The starting design was an antibody Fv directed at a HicB-like antitoxin domain-containing protein from Eubacteriales.

Target sequence: MHKYEFPVLIERDEDGVYIGTVPSLRGCHSQTKTVPTLLKRIKEAILLCLEVEKEVPHLKFVGLQEVEVTAK

Starting design: VH: QVQLVQSGAEVKKPGSSVKVSCKASGYTLRYYGMHWVRQAPGQGLEWIGYIFPKAGALEYNQKFKDKATITADESTNTAYMELSSLRSEDTAVYYCARIRVPKTYWGQGTLVTVSS VL: DIQMTQSPSTLSASVGDRVTITCSASSSISDLHWYQQKPGKAPKLLIYTIDELASGVPARFSGSGSGTEFTLTISSLQPDDFATYYCHQYNSRGGTFGQGTKVEVK

Predicted starting complex, target first:
């Protein structure tokens, strides 16, 4: 039995829907009305993705940072 | 205003292929999923698969895994579904749909007829 | 893959009747939607996420359920409600529609 930790990016769109994506697992996501439900369903999605993944990335998560830029 | 406009009806011979387009307007395709669904004459709805570019998701109903190929062209805001090795039982109306609660949007449907 | 089975396949009813349609999943699911379809038209969302009414859908429609058993109810059938109804779910491994329930005039 292995314990894993996966970073989950959580964003909210203009319809008020929360979108969770797992950058280290291609296609792994969930879309829900609330964050608590998102975290429950993203755990289920991660487990499904691990059933078909041959190789999990070996990169260590350090952080996610917002960087402000002004573009022309 | 969100709109999904599909390519026109197709008549195809068995063994050939067809590519159905679905042009999205009123939103950016990358940030929403796109589903494909078919309905054979007099039959129920069958889910074919979906693509969600932001998440890198591309999933198929196992029945269609070797039949359908779903892609998206973000530069034209258009989703595509290609059906290969067509057989008569592939005759159906094919829909694209943006299924994101609380609202869904459906294309007008594309009739694909496969006959000798 | 999850199988979705609707019951009944066809239902004969009169205006004013209470109509109940069920949807059974082969394994537990946490999200389910209901669609209405009339001949020659694309499906229309009625209920999302088990029990939430879609915009513009009359209050006589309601949804309930959990686990593997889900229900769509029309409290008092109206002439506009004669149609075919589908349950639908999808997750990271795929999606499934029920086979449909046709509600027709008695």
């Amino acid at each position: 039995m292995h314990k894993y930790e996966f970073p989950v990016l959580i964003e909210r769109d203009e319809d008020g829907v929360y979108i969770g994506t797992v950058p280290s697992l291609r296609g792994c996501h969930s879309q829900t009305k609330t964050v608590p439900t998102l975290l429950k369903r993203i755990k289920e999605a991660i487990l499904l993705c691990l059933e078909v993944e041959k190789e999990v990335p070996h990169l260590k998560f350090v952080g996610l940072q917002e960087v402000e830029v002004t573009a022309k | 205003q969100v709109q999904l406009v599909q390519s026109g009806a197709e008549v195809k011979k068995p063994g050939s292929s067809v590519k159905v387009s679905c042009k999205a307007s009123g939103y950016t395709l990358r940030y929403y999923g796109m589903h494909w669904v078919r309905q054979a004459p007099g039959q129920g709805l069958e889910w074919i698969g979906y693509i969600f570019p932001k998440a890198g998701a591309l999933e198929y109903n196992q029945k269609f895994k070797d039949k359908a190929t779903i892609t998206a062209d973000e530069s034209t805001n258009t989703a595509y579904m290609e059906l290969s090795s067509l057989r008569s039982e592939d005759t159906a109306v094919y829909y694209c749909a943006r299924i994101r609660v609380p609202k869904t949007y459906w294309g007008q449907g594309t009739l694909v007829t496969v006959s000798s | 893959d999850i199988q979705m089975t609707q019951s009944p396949s066809t239902l004969s009813a009169s205006v004013g009747d209470r109509v109940t349609i069920t949807c059974s999943a082969s394994s537990s699911i946490s999200d389910l939607h209901w669609y209405q379809q009339k001949p020659g038209k694309a499906p229309k969302l009625l209920i999302y996420t088990i029990d939430e009414l879609a915009s513009g859908v009359p209050a006589r429609f309601s949804g309930s359920g959990s686990g593997t058993e889900f229900t769509l109810t029309i409290s008092s059938l109206q002439p506009d409600d004669f149609a075919t109804y589908y349950c639908h779910q999808y997750n990271s491994r795929g999606g499934t529609f029920g086979q449909g329930t046709k509600v027709e005039v008695k």

Residues are numbered sequentially along each chain, not by an antibody scheme. The heavy chain lay against the target's strands and loops. Heavy-chain F52 rested on target I19, H29 and Q31, while heavy-chain A55 and A57 sat against target G27. Heavy-chain K54, R98 and R100 formed salt bridges with target E11, D15 and D13, respectively. Light-chain D31 and E52 paired with target R41 and K33, and light-chain R93 leaned on L48 in a target helix.

All structures and binding changes here were computed rather than measured, and reflect how a prediction rated each variant's interface.

## Design 1: light-chain S92V

Light-chain S92V, in CDR-L3, had a positive predicted effect. Serine had only grazed target H29, A45 and L48, whereas valine nestled against all three and C49. A small nonpolar side chain probably suited this largely hydrophobic patch better than a hydroxyl. The substitution was carried forward.

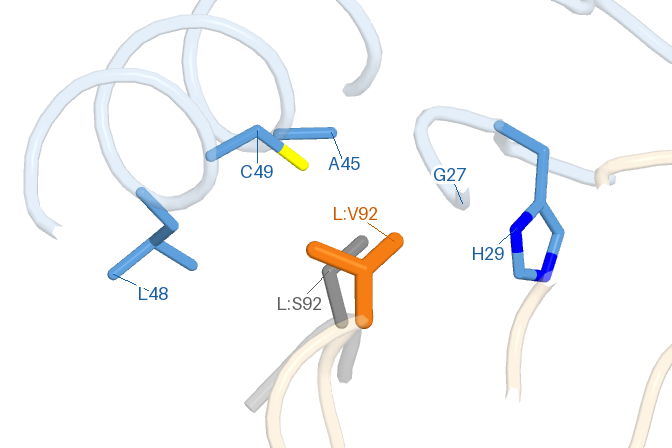
Light-chain S92V, with the old side chain in gray, the new one in orange, and target residues including H29, A45, L48 and C49 in blue. In every panel, a dashed line is a polar contact in that particular model; some don't hold up in repeat predictions, and the text doesn't count them.

## Design 2: light-chain V92F

For light-chain V92F, the predicted effect was negative relative to the best design so far. Phenylalanine kept valine's contacts with target A45 and L48 but lost H29 and C49, suggesting that the ring was too large to settle in the same place. Valine stayed.

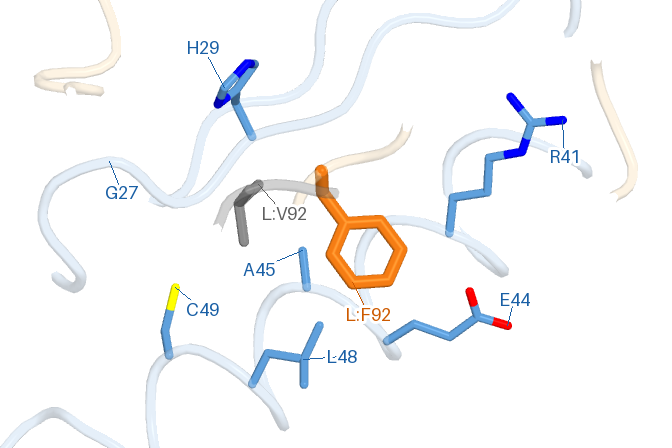
Light-chain V92F beside target H29, A45, L48 and C49.

## Design 3: heavy-chain R100F

Heavy-chain R100F, in CDR-H3, was predicted to be about neutral. Arginine had touched target V17, formed a salt bridge with D13 and hydrogen-bonded to Q31. Phenylalanine instead lay against V17, I19 and Q31, so added packing may have offset the lost polar bonds. Arginine was retained.

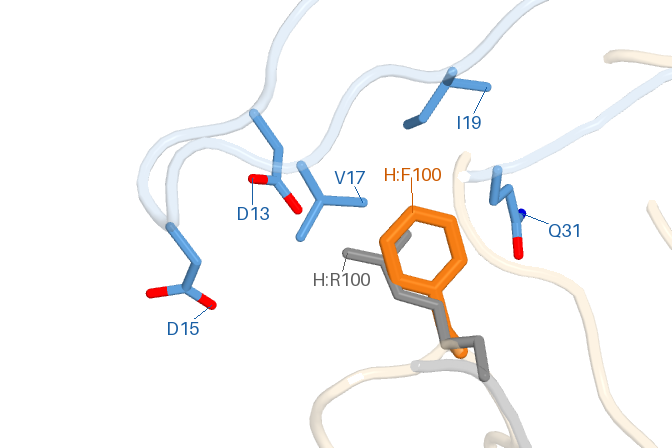
Heavy-chain R100F with target D13, V17, I19 and Q31.

## Design 4: light-chain N91W

The predicted effect of light-chain N91W, in CDR-L3, was negative. Both side chains touched target L48, but with tryptophan present, neighboring light-chain V92 lost target H29 and C49. The extra bulk seemed to unseat the valine, and the substitution was dropped.

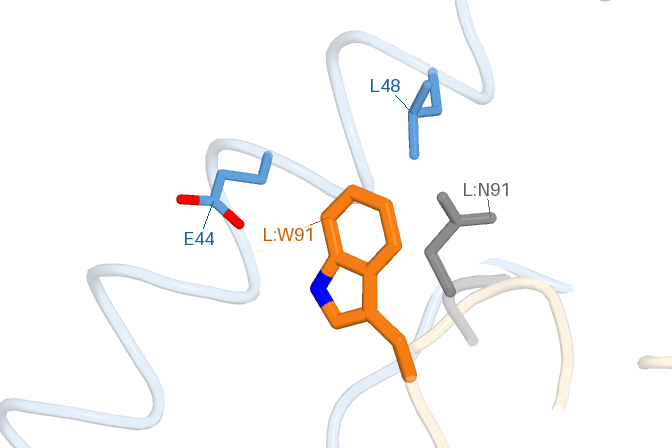
Light-chain N91W near target E44 and L48.

## Design 5: heavy-chain G33D

Heavy-chain G33D, in CDR-H1, gave a positive predicted effect. Glycine had made no stable contact, while aspartate hydrogen-bonded to target H29 and Q31. Anchoring these two polar strand residues apparently outweighed losses elsewhere, including the salt bridge from heavy-chain R98 to target D15. This became the best design so far.

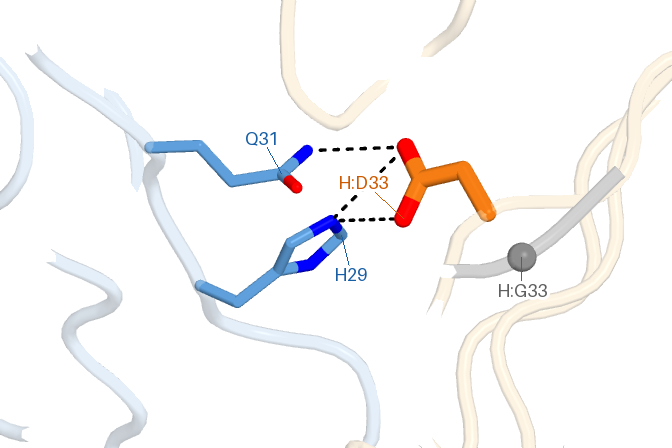
Heavy-chain G33D with target H29 and Q31.

## Design 6: heavy-chain T104I and light-chain D31E

Together, heavy-chain T104I and light-chain D31E had a positive predicted effect. Heavy-chain position 104, in CDR-H3, had no lasting target contact before or after. In CDR-L1, the longer glutamate preserved aspartate's packing and salt bridge with target R41, and light-chain S30 gained packing against that arginine. Neither substitution was tested alone, so the credit could not be assigned. Both were carried forward.

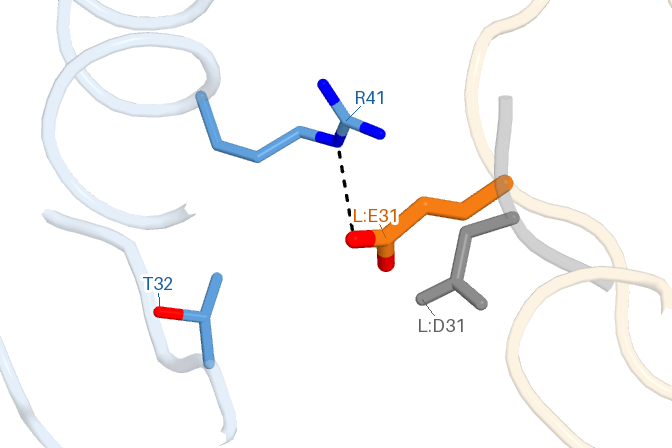
Light-chain D31E beside target T32 and R41.

## Design 7: light-chain I29V

Light-chain I29V, in CDR-L1, came out essentially neutral in the prediction. Neither side chain engaged the target consistently, which may explain why removing one carbon mattered little. Isoleucine remained.

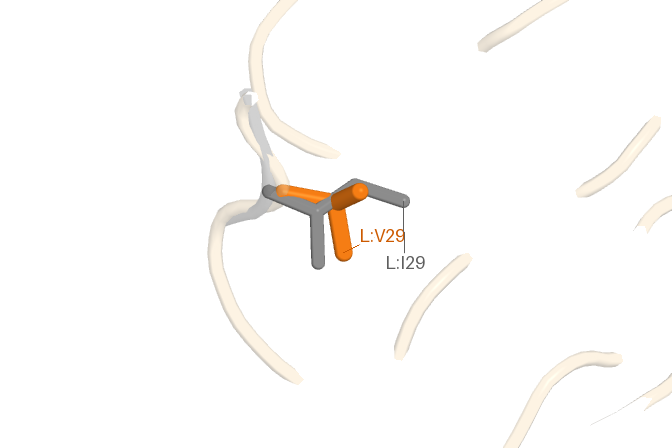
Light-chain I29V, with no target residue near enough to be drawn.

## Design 8: heavy-chain A55D and I99F

Combining heavy-chain A55D and I99F produced a strongly negative predicted effect. In CDR-H2, A55 had fitted against target G27 and H29 and shared a backbone hydrogen bond with G27. In CDR-H3, I99 had only brushed target Q31. The variant could not be placed reliably on the target, leaving its contacts unknown. A charge in alanine's close-fitting site or a bulkier CDR-H3 could have been responsible, and both substitutions were discarded.

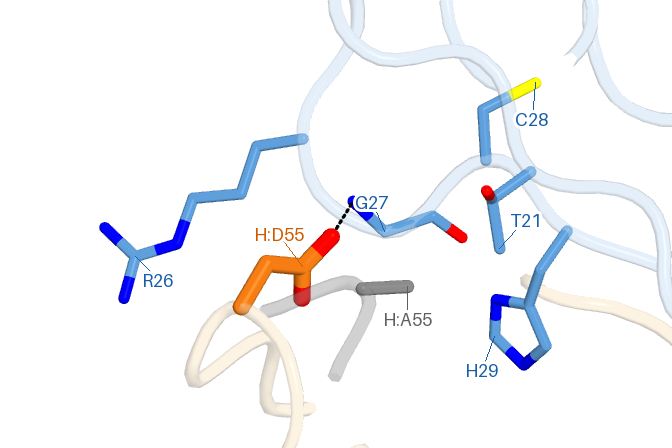
Heavy-chain A55D with target R26, G27, C28 and H29.

## Design 9: heavy-chain Y32M and R98K

With heavy-chain Y32M in CDR-H1 and R98K in CDR-H3, the predicted effect was strongly negative. Tyrosine and arginine had lightly touched target D13 and D15, respectively, and neither replacement held a contact. Farther away, light-chain E52 lost its salt bridge to target K33. The small local losses did not explain so large a drop, though a wider shift in the binder's seating might have. Neither substitution was kept.

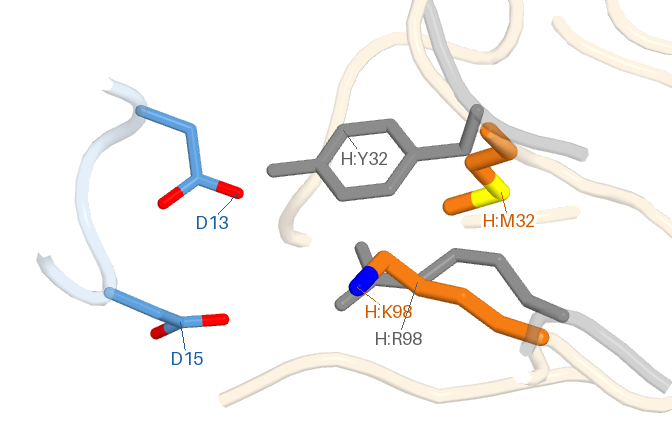
Heavy-chain Y32M and R98K near target D13 and D15.

## Design 10: light-chain R93N

Light-chain R93N, in CDR-L3, had a negative predicted effect. Arginine had rested on target L48, which asparagine hardly reached. Arginine's long hydrocarbon stem can serve as a packing surface, and that was probably its value here. It stayed in place.

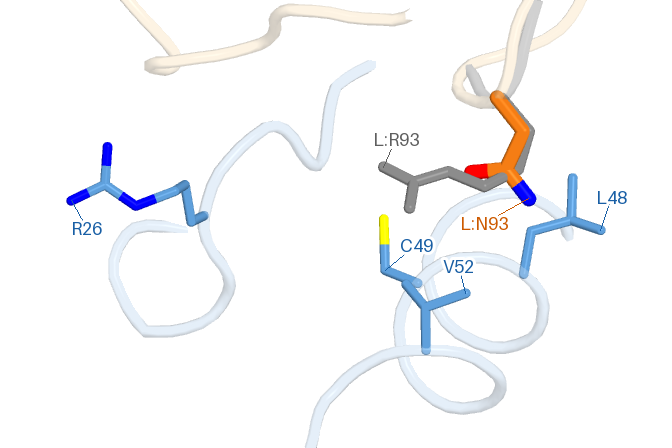
Light-chain R93N with target R26, L48, C49 and V52.

## Design 11: heavy-chain Y32H and D33E

The CDR-H1 pair of heavy-chain Y32H and D33E was negative in its predicted effect. Histidine skimmed target D13 as tyrosine had. Glutamate kept aspartate's hydrogen bond to target H29 but not the one to Q31, and heavy-chain R100 also lost its bond to Q31. A disturbed network around that glutamine was a plausible cause, and the pair was set aside.

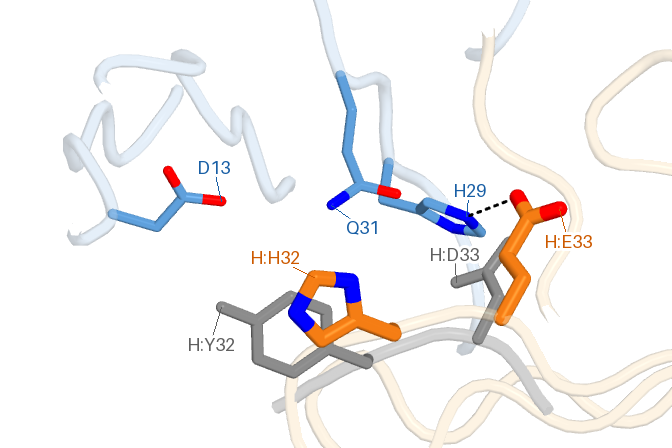
Heavy-chain Y32H and D33E beside target D13, H29 and Q31.

## Design 12: heavy-chain Y32I

The predicted effect of heavy-chain Y32I was roughly neutral. A faint contact with target D13 gave way to an equally faint one with Q31, and the salt bridge to target D15 passed from heavy-chain K103 to R100. The aromatic ring appeared dispensable, but with nothing gained, tyrosine was retained.

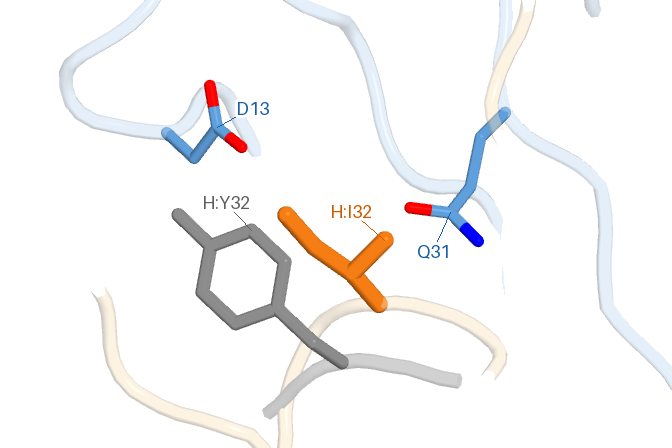
Heavy-chain Y32I with target D13 and Q31.

## Design 13: heavy-chain A57R

Heavy-chain A57R, in CDR-H2, brought a strongly negative predicted effect. Alanine had sat against target G27, whereas the arginine variant yielded no trustworthy arrangement of the complex. Packing against glycine means approaching the backbone closely, so there was probably little room for a long, charged side chain. Alanine was kept.

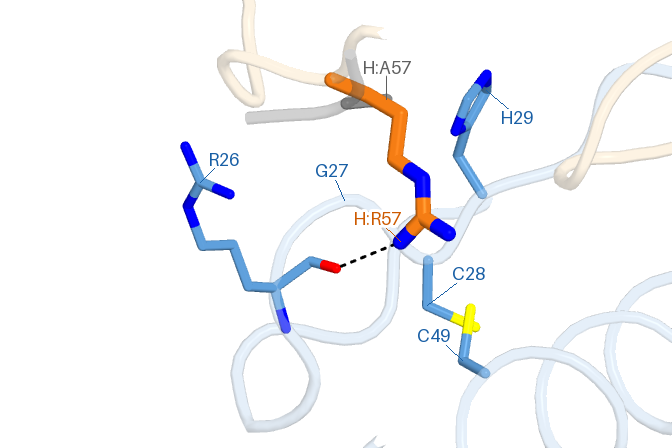
Heavy-chain A57R near target R26, G27, C28 and H29.

## Design 14: heavy-chain D33E

On its own, heavy-chain D33E was predicted to be about neutral. Glutamate reproduced aspartate's hydrogen bonds to target H29 and Q31, so either acid seemed to serve. This suggested that the decline in design 11 came from heavy-chain Y32H or from the combination. The best design so far kept aspartate.

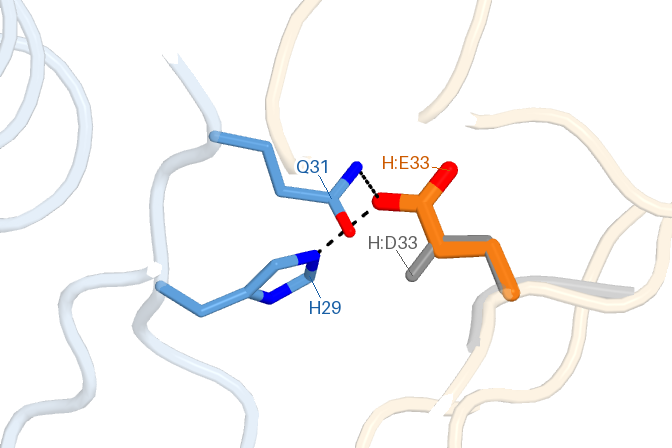
Heavy-chain D33E beside target H29 and Q31.

## Design 15: light-chain V92F

Light-chain V92F, now made in the background of design 6, again had a negative predicted effect. Phenylalanine retained valine's contacts with target C28, A45, L48 and C49 and added H29. However, heavy-chain D33 lost its hydrogen bond to that histidine, and heavy-chain Y50 switched from packing against it to hydrogen bonding. The ring may have crowded a residue that the heavy chain already held. Valine remained.

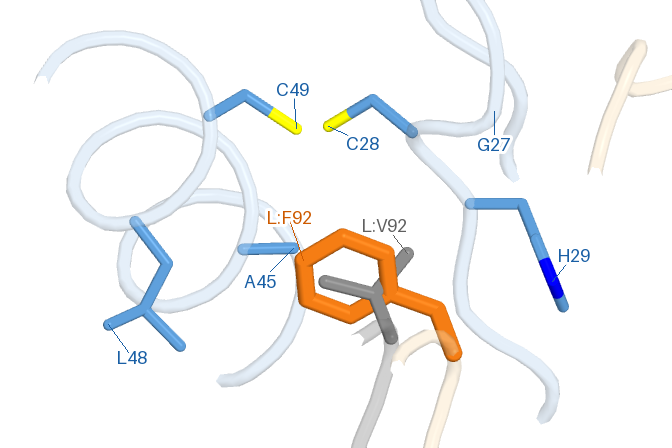
Light-chain V92F among target C28, H29, A45, L48 and C49.

## Design 16: heavy-chain R100N

For heavy-chain R100N, the predicted effect was negative. Asparagine still touched and hydrogen-bonded to target Q31, but gave up arginine's salt bridge with D13 and its packing against V17 and I19. Since phenylalanine had earlier been tolerated without the salt bridge, lost hydrophobic coverage was the likelier cause. The substitution was not adopted.

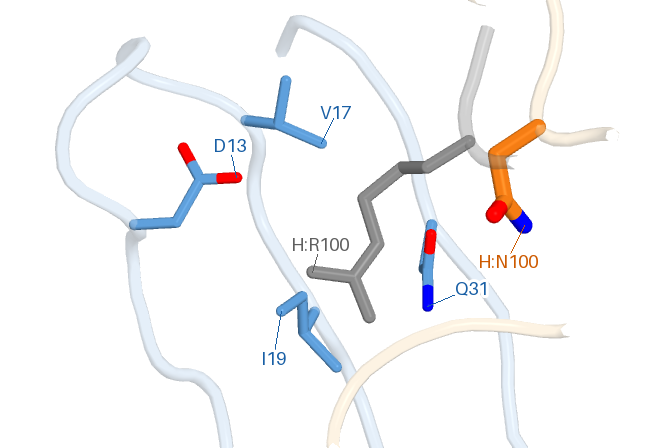
Heavy-chain R100N with target D13, V17, I19 and Q31.

## Design 17: heavy-chain R100E

Heavy-chain R100E had a strongly negative predicted effect. Of arginine's contacts, glutamate kept only target V17, and the distant salt bridge between light-chain E52 and target K33 also disappeared. Besides covering less surface, glutamate brought a negative charge near target D13 and D15, where repulsion probably added to the cost. Arginine stayed.

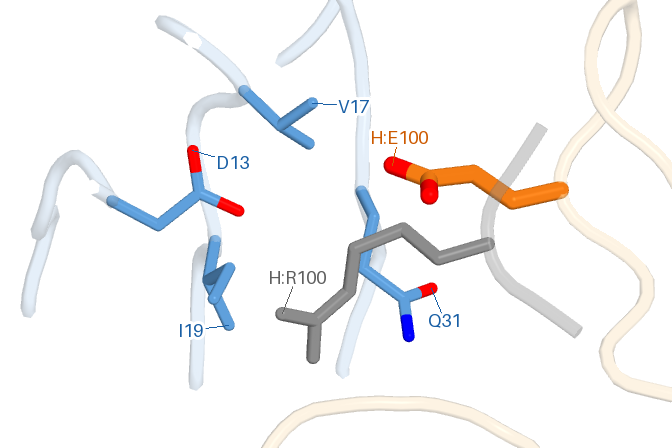
Heavy-chain R100E near target D13, V17, I19 and Q31.

## Design 18: heavy-chain G56Y

The prediction for heavy-chain G56Y, in CDR-H2, was close to neutral. Glycine had scarcely met target R26 and G27, while tyrosine lay against R26. That gain may have been canceled by nearby losses, including the hydrogen bond from heavy-chain D33 to target H29. Glycine was retained.

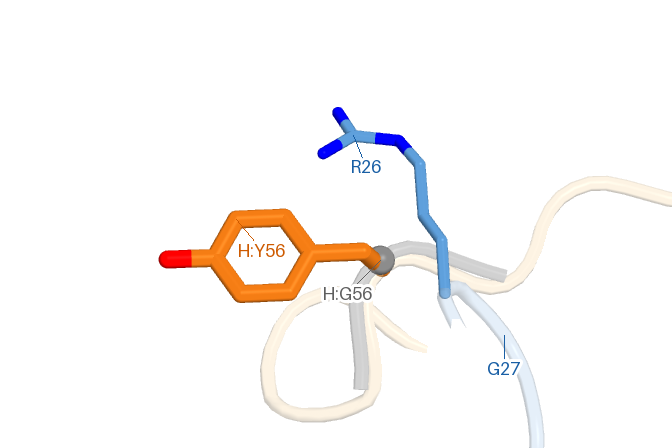
Heavy-chain G56Y beside target R26 and G27.

## The final design and what the predictions favored

Design 6 was the best overall, carrying heavy-chain G33D and T104I with light-chain D31E and S92V. Its predicted binding was far better than that of the starting design, although confidence in the modeled interface was only moderate.

Final design: VH: QVQLVQSGAEVKKPGSSVKVSCKASGYTLRYYDMHWVRQAPGQGLEWIGYIFPKAGALEYNQKFKDKATITADESTNTAYMELSSLRSEDTAVYYCARIRVPKIYWGQGTLVTVSS VL: DIQMTQSPSTLSASVGDRVTITCSASSSISELHWYQQKPGKAPKLLIYTIDELASGVPARFSGSGSGTEFTLTISSLQPDDFATYYCHQYNVRGGTFGQGTKVEVK

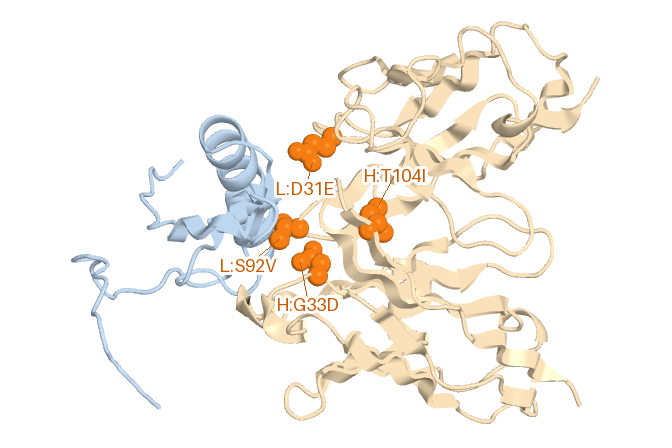
The whole final complex, with the target in pale blue, the binder in pale orange and the side chains that differ from the start as orange spheres.

Along the target's helix, the predictions favored a compact hydrophobic side chain at light-chain 92, where valine fitted against target A45, L48 and C49 and outperformed both serine and phenylalanine. Beside it, they preferred asparagine to tryptophan at light-chain 91 and a long arginine to asparagine at 93. Acidic residues at light-chain 31 and 52 complemented target R41 and K33.

Across the strands, the predictions favored aspartate or glutamate at heavy-chain 33 to hydrogen-bond with target H29 and Q31. Heavy-chain 100 did best with a side chain large enough to cover target V17 and I19, such as arginine or phenylalanine, and worst with an acid. The alanines at heavy-chain 55 and 57 were best left small against target G27, although only position 57 was tested alone. Changing heavy-chain Y32 and R98 together was costly despite their faint contacts. Overall, the predictions favored filling unused space with modest, chemically matched side chains and avoiding bulk that disturbed a neighbor's contacts.